User: The target is a gamma-glutamylcyclotransferase AIG2-like domain-containing protein from a Flavobacteriales bacterium.

Target sequence: MEYYFAYGSLMDLHFMKSLGVRYENPQSGKLFGYDFQVNVMDSFNRNYGYANVTLNNETHVEGILVEIPKIDLALLDAYEGYPELYSRRKLNIQCSGENKKLESWVYLGNLNCISKRNLKLSIIQKERIKEGFEFLSEGYQKKLLNLMSEE

Starting minibinder sequence: MSKKEILIKKLFPLFIKFIKKRPDSGDDEEYLRKLFNFYLNLAEDIFDSHPEEFNKIDFSSKSEEELLDILIEYGDDKQARIFQRFKEFLFV

Computed backbone of the complex, before any changes:
């Protein structure tokens, strides 16, 4: 079993399951020293992008920590376009319910795929992120809603 | 056969070609089966999300590359990128 931290579209746990990922024990988690940004470029539509985490010592990213079989990393890799679009690292996730840190896989956009400007999430991406809101603090939900309401 | 079944059967050999060419796939049968089912599920999701558009298409007359172009057109951002990788890897 491996830990995986979902902070974007895979916070929709029903969608994660539909991809064949056998997650267990979902819990709220925080990635400190990073900020949520929509800056991983889509190769087809330059105004749209994907969720990412970027270094920022003053902020954190909230998401869902799950346990998955190691073989199911292949499904996450395929969905995330690893290794060309995203890479993955083990980072420490603070589990709010247990007051402990767990080392978890986190996908990060590759530097050559990152836009200097903020991009838009598609309607489907926004809906999937909102499916995970019950795991997020109210303050973080408001942060994401403000980001997603830009027009 | 239903339109969905026709689409999936035509995509079958394409998915196998792509999976066998991936540098990290190896020969593990469970690994290959999980990836194959992942690609099938993505194609079915695109089909089921666009029933009116897909009911107008004659899949039996389409080449593998034309089928990928259809999946790219109707997929969401990440779904389309996945099938664009198929096109680039197999037909470019």
């Amino acid at each position: 079993m491996e830990y995986y931290f979902a902070y974007g579209s895979l916070m929709d746990l029903h969608f994660m399951k539909s991809l064949g990922v056998r997650y267990e024990n979902p819990q709220s988690g925080k990635l400190f020293g990073y900020d949520f940004q929509v800056n991983v470029m889509d190769s087809f539509n330059r105004n749209y992008g994907y969720a990412n985490v970027t270094l920022n010592n003053e902020t954190h990213v909230e998401g869902i920590l799950v346990e998955i079989p190691k073989i199911d990393l292949a499904l996450l890799d395929a969905y995330e376009g690893y290794p060309e679009l995203y890479s993955r690292r083990k980072l420490n996730i603070q589990c709010s319910g247990e007051n402990k840190k767990l080392e978890s896989w986190v996908y990060l956009g590759n530097l050559n795929c990152i836009s200097k400007r903020n991009l838009k999430l598609s309607i489907i991406q926004k809906e999937r992120i909102k499916e995970g809101f019950e795991f997020l603090s109210e303050g973080y939900q408001k942060k994401l809603l403000n980001l997603m309401s830009e027009e | 056969m239903s339109k969905k079944e026709i689409l999936i059967k035509k995509l079958f050999p394409l998915f196998i070609k792509f999976i066998k060419k991936r540098p990290d796939s190896g020969d593990d049968e469970e690994y290959l089966r999980k990836l194959f089912n992942f690609y099938l599920n993505l194609a079915e999701d695109i089909f089921d999300s666009h029933p009116e558009e897909f009911n107008k298409i004659d899949f039996s007359s389409k080449s593998e590359e034309e089928l990928l172009d259809i999946l790219i057109e109707y997929g969401d951002d990440k779904q389309a990128r996945i099938f664009q990788r198929f096109k680039e890897f197999l037909f470019v």

Advisor: All structures and binding outcomes here are computed, and none has been tested experimentally.

User: The first mutant is p.Phe38Leu + p.Ile72Val. In binder helix 2, Phe38 rests against target Leu19, Leu75, Ala78 and Tyr79, while Ile72 in helix 4 has no consistent contact. What happens?

Advisor: Predicted affinity decreases, and the binder has no reliable placement. Leucine may underfill that hydrophobic patch, though the two swaps cannot be separated.

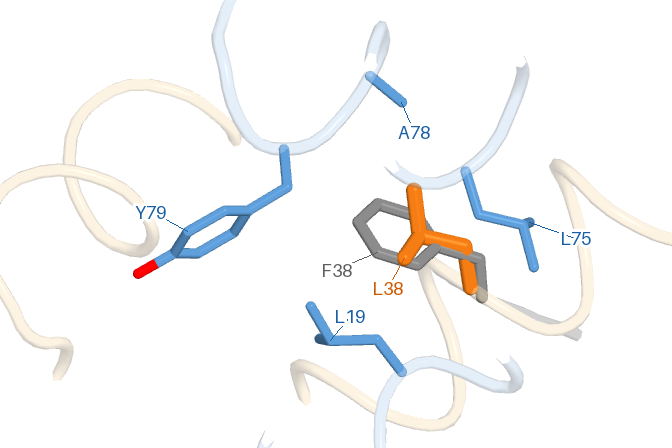
Close-up of p.Phe38Leu with target Leu19, Leu75, Ala78 and Tyr79, showing the old side chain in gray, the new in orange and target residues in blue. Here and below, any dashes link polar atoms that lie close in one sampled model; some don't hold up in repeat predictions, and the text doesn't count them.

User: What about p.Glu30Ser? Binder Glu30, in helix 2, touches target Ile71.

Advisor: This mutant is predicted to bind more weakly, with an uncertain pose. Serine may be too short to reach that isoleucine, or may support the helix less well.

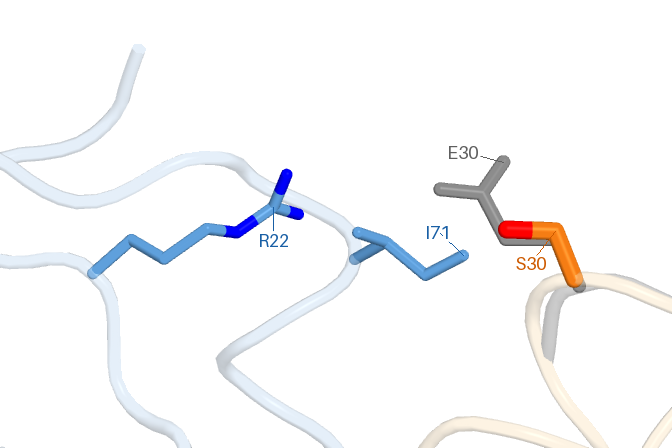
The p.Glu30Ser swap beside target Arg22 and Ile71.

User: Binder Gln84, in helix 5, lies against target Phe44. How does p.Gln84Leu fare?

Advisor: It ranks worse, and no dependable complex emerges. Leucine looks like a natural partner for an aromatic ring, so the contacts offer no clear explanation.

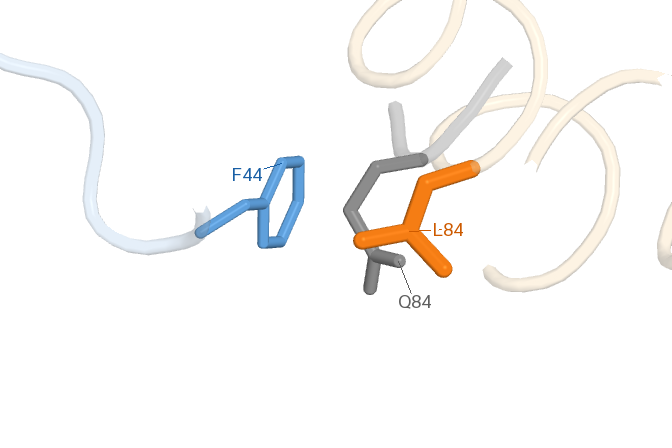
The p.Gln84Leu swap beside target Phe44.

User: And p.Ile82Phe, where the helix 5 isoleucine meets target Tyr79?

Advisor: Predicted binding is much weaker, and the binder's position becomes unclear. The space probably cannot accommodate a larger, rigid ring.

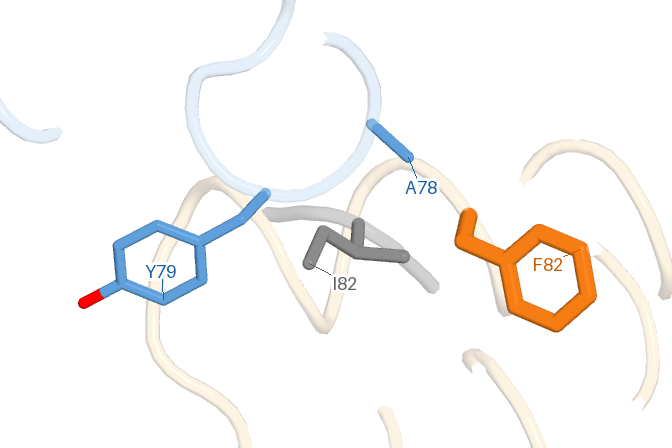
The p.Ile82Phe swap with target Ala78 and Tyr79.

User: Binder Asp76, in a loop, touches target Ile124 and forms a salt bridge with target Arg128. What does p.Asp76Thr do?

Advisor: It is expected to reduce affinity, and the docking is unresolved. Threonine lacks the negative charge that likely helps hold this loop near the arginine.

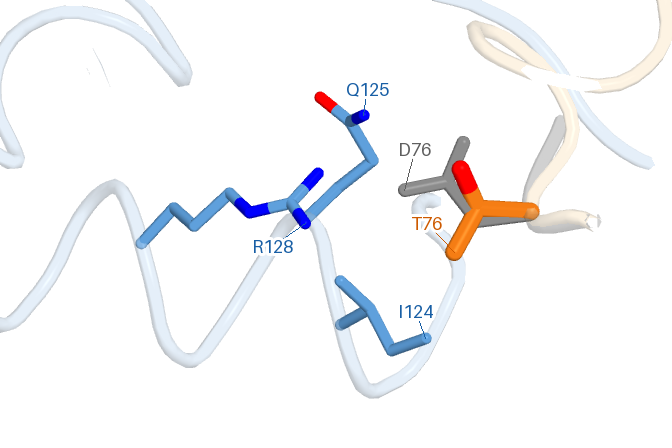
The p.Asp76Thr mutant laid onto the parent's pose, with target Ile124, Gln125 and Arg128.

User: Next is p.Phe38Asn + p.Asp77Asn. Binder Phe38 covers the hydrophobic patch, and loop residue Asp77 touches target Tyr50 and hydrogen-bonds to it through the backbone.

Advisor: Predicted affinity decreases sharply, with no trustworthy pose. A small polar amide is a poor chemical match for that patch, but either swap could contribute.

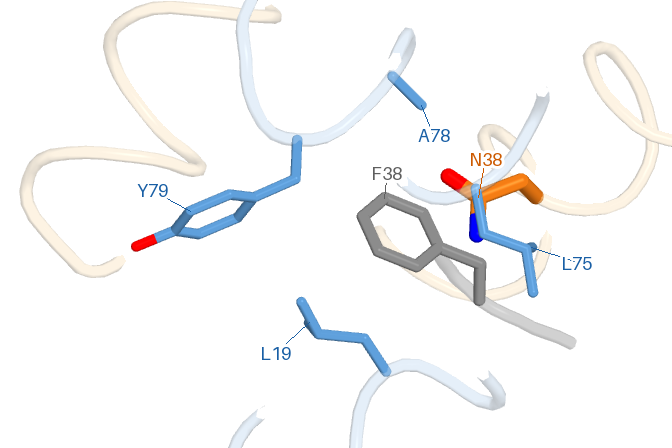
The p.Phe38Asn swap with target Leu19, Leu75, Ala78 and Tyr79.

User: How about p.Asp77Gly alone, at that same contact with target Tyr50?

Advisor: It is predicted to bind much more tightly and becomes the parent sequence. Gly77 keeps the backbone hydrogen bond to target Tyr50, and binder Lys78 adds another. Binder Asp76 gains a hydrogen bond to target Ser122, and binder Ile72 reaches target Phe44. Glycine's flexibility plausibly lets the loop settle closer.

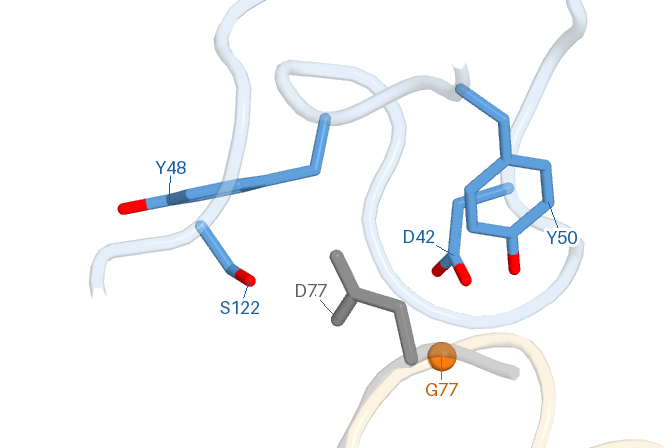
The p.Asp77Gly swap with target Asp42, Tyr48, Tyr50 and Ser122.

User: Then comes p.Phe38Val + p.Asp76Asn. Binder Phe38 still sits on its patch, and Asp76 now hydrogen-bonds to target Ser122 and Gln125.

Advisor: This mutant ranks far worse and cannot be placed with confidence. Neither swap is isolated, but the result fits the earlier losses when Phe38 shrinks or Asp76 loses its charge.

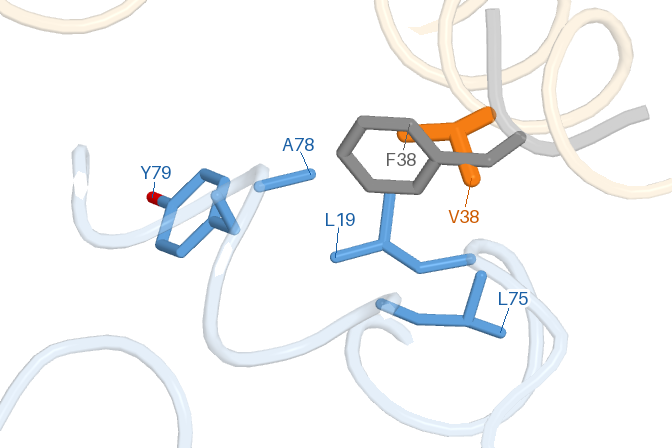
The p.Phe38Val swap, with the mutant laid onto the parent's pose, near target Leu19, Leu75, Ala78 and Tyr79.

User: What of p.Asn41Ser + p.Ala80Gly? Asn41 in binder helix 2 touches target Ser18 and hydrogen-bonds to its backbone. Ala80 in helix 5 sits against target Phe44.

Advisor: Predicted binding is far weaker. Ser41 keeps the hydrogen bond but loses the packing, and Gly80 only grazes target Phe44. Both swaps thin the interface, and glycine may also loosen the helix.

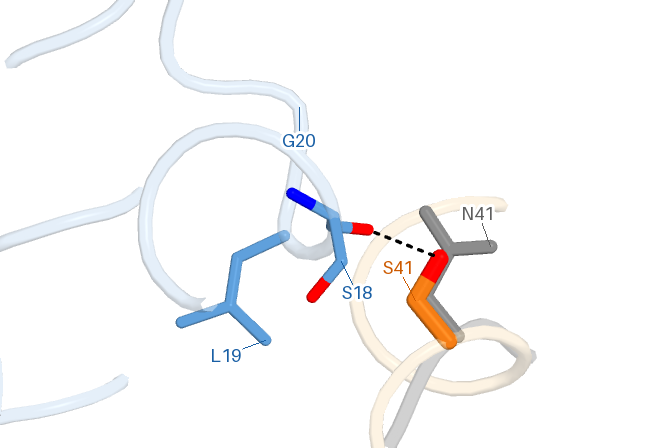
The p.Asn41Ser swap with target Ser18, Leu19 and Gly20.

User: Both swaps in p.Gln79Glu + p.Arg85Lys fall in binder helix 5. Gln79 brushes target Phe15 and Arg128, and Arg85 has no lasting contact.

Advisor: Predicted affinity increases, so both enter the parent sequence. Glu79 forms a salt bridge with target Arg128, while Lys85 stays uninvolved. Binder Asp76 regains contact with target Ile124, although binder Gly77 and Lys78 lose their backbone hydrogen bonds to target Tyr50. The new charge pair is the likeliest cause, but it is not tested alone.

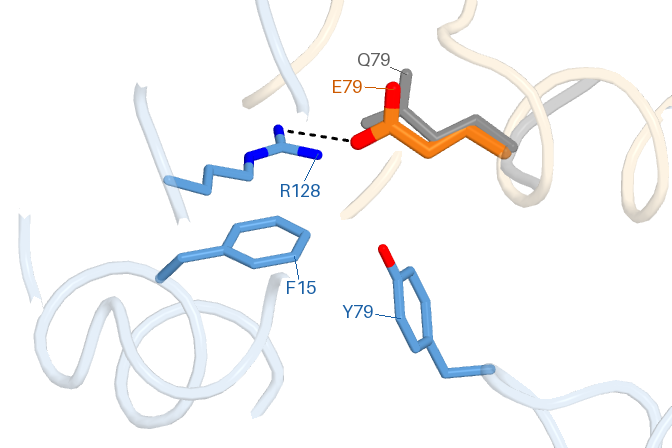
The p.Gln79Glu swap with target Phe15, Tyr79 and Arg128.

User: And p.Glu30Phe + p.Ile82Arg? Binder Glu30 still meets target Ile71, while Ile82 now only skims target Ala78 and Tyr79.

Advisor: The pair is expected to reduce affinity greatly, and no convincing arrangement is found. Arginine may crowd position 82, as phenylalanine seems to, while bringing charge to a nonpolar spot. Losing Glu30 could matter too.

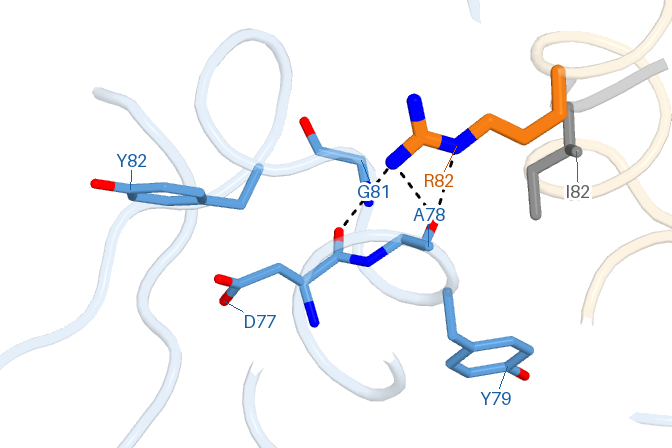
The p.Ile82Arg swap with target Asp77, Ala78, Tyr79, Gly81 and Tyr82.

User: What does p.Ala80Leu do where the binder's alanine touches target Phe44?

Advisor: It is predicted to bind far more weakly. Leu80 makes no consistent contact, binder Ile72 loses target Phe44, and binder Asp76 loses its hydrogen bond to target Gln125. Leucine is probably too bulky for a close fit here.

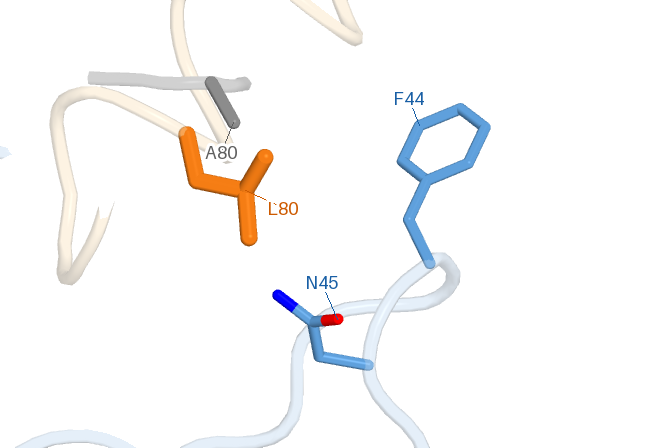
The p.Ala80Leu swap with target Phe44 and Asn45.

User: Consider p.Glu30Lys + p.Asn41Asp. Binder Glu30 touches target Ile71, and Asn41 hydrogen-bonds to the backbone of target Ser18.

Advisor: Predicted affinity drops steeply. Lys30 still reaches target Ile71, but Asp41 hardly meets target Ser18, and binder Asp45 loses contact with target Phe15. Aspartate cannot donate a hydrogen bond as asparagine does, which may explain the lost bond. The charge reversal at position 30 may share the blame.

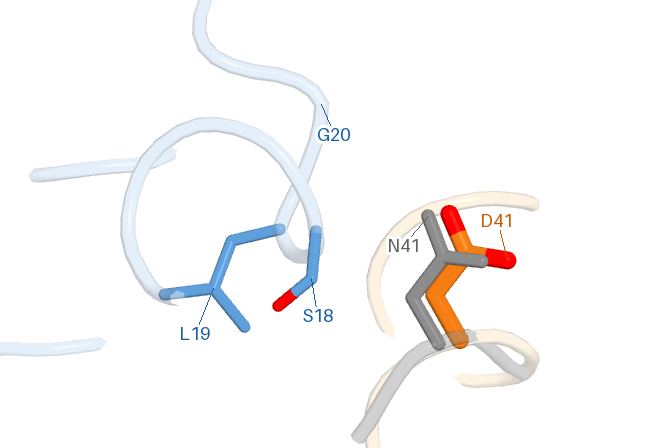
The p.Asn41Asp swap with target Ser18, Leu19 and Gly20.

User: How does p.Asp45Ile + p.Leu67Ile compare? Asp45 in binder helix 2 touches target Phe15 and forms a salt bridge with target Arg128. Leu67 in helix 4 has no regular target contact.

Advisor: Predicted binding is stronger, and both swaps join the parent sequence. Ile45 gives up the salt bridge but lies against target Phe15 and Ser18, while Ile67 stays off the interface. Binder Leu35 gains target Leu75, and binder Ile82 settles against target Tyr79. A hydrophobic neighbor probably suits Phe15, especially with binder Glu79 available to pair with Arg128, though Ile67 could help indirectly.

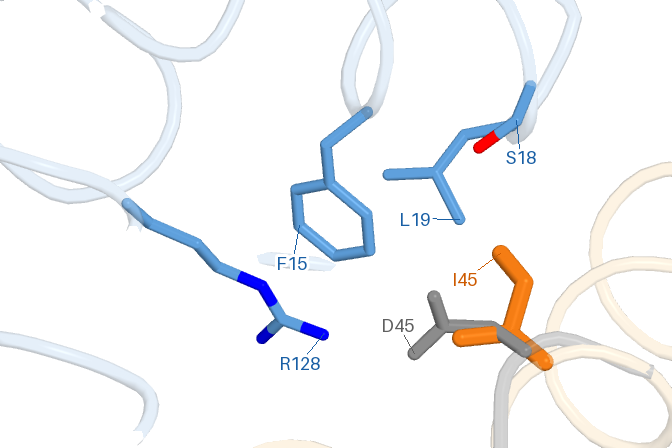
The p.Asp45Ile swap with target Phe15, Ser18, Leu19 and Arg128.

User: What about p.Lys17Ile + p.Arg81Tyr? Lys17 in binder helix 1 makes no stable target contact, and Arg81 in helix 5 leans on target Leu85.

Advisor: Predicted affinity is essentially unchanged, so the parent sequence stays. Tyr81 keeps the contact with target Leu85, and Ile17 remains uninvolved. Binder Tyr31 picks up target Ile71, while binder Leu35 loses target Leu75. Either large side chain seems able to cover Leu85.

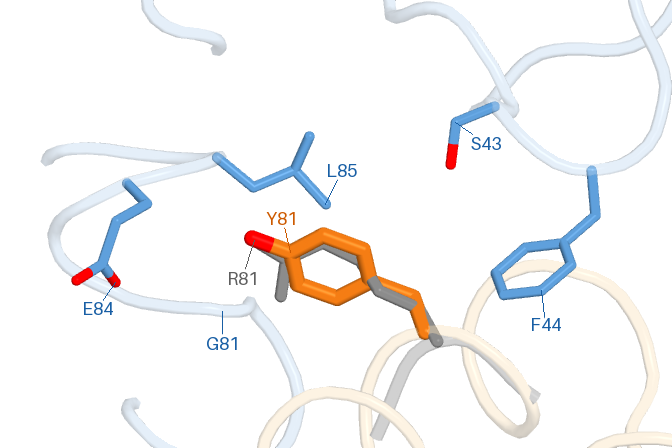
The p.Arg81Tyr swap with target Ser43, Phe44, Gly81, Glu84 and Leu85.

User: And p.Tyr31Val, where the helix 2 tyrosine touches target Ala74?

Advisor: It ranks about the same and is not carried forward. Val31 contacts target Ile71 instead, apparently trading one nonpolar contact for another.

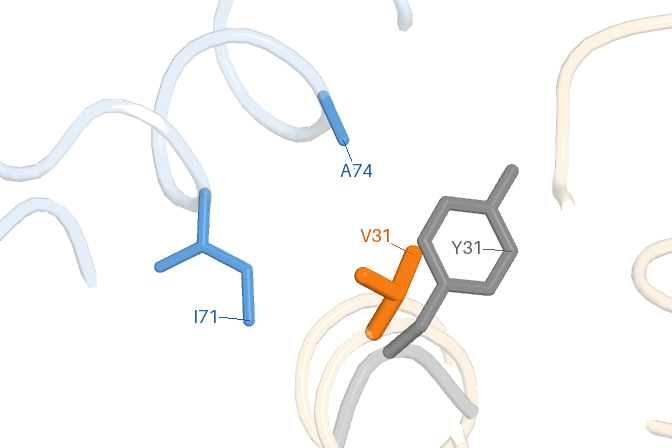
The p.Tyr31Val swap with target Ile71 and Ala74.

User: Which design is best overall?

Advisor: The best carries p.Asp45Ile + p.Leu67Ile + p.Asp77Gly + p.Gln79Glu + p.Arg85Lys. It ranks far better than the start, and its predicted interface is confident.

Final sequence: MSKKEILIKKLFPLFIKFIKKRPDSGDDEEYLRKLFNFYLNLAEIIFDSHPEEFNKIDFSSKSEEEILDILIEYGDGKEARIFQKFKEFLFV

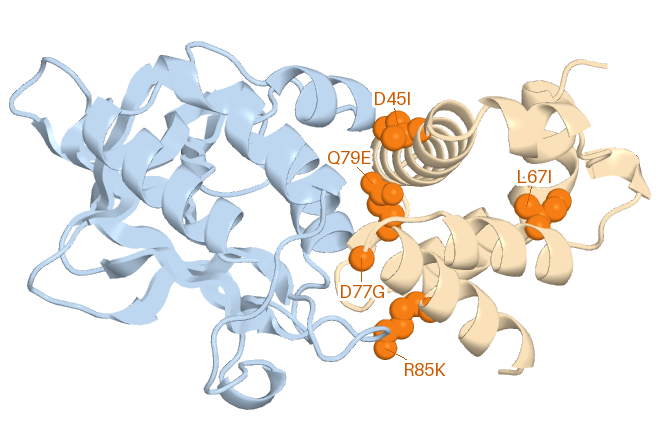
The whole final complex, with the target pale blue, the binder pale orange and side chains that differ from the start as orange spheres.

User: What does this target want from a binder?

Advisor: The predictions favor a hydrophobic face on binder helix 2, with aromatic Phe38 against target Leu19, Leu75, Ala78 and Tyr79, and Ile45 against target Phe15. Between them, Asn41 supplies a hydrogen bond to the backbone of target Ser18. Evidence for all three comes from paired swaps.

In the binder's loop, they favor acidic Asp76 and flexible Gly77, the swap with the largest gain. In helix 5, they favor acidic Glu79 opposite target Arg128, small Ala80 against target Phe44, and medium-sized, nonpolar Ile82 against target Tyr79. Binder Glu30 and Gln84 are also worth keeping, while positions 31 and 81 tolerate the replacements tried.

The predictions argue against shrinking Phe38, neutralizing Asp76 or adding bulk at binder positions 80 and 82. Extra hydrophobicity appears to help only where the side chain fits.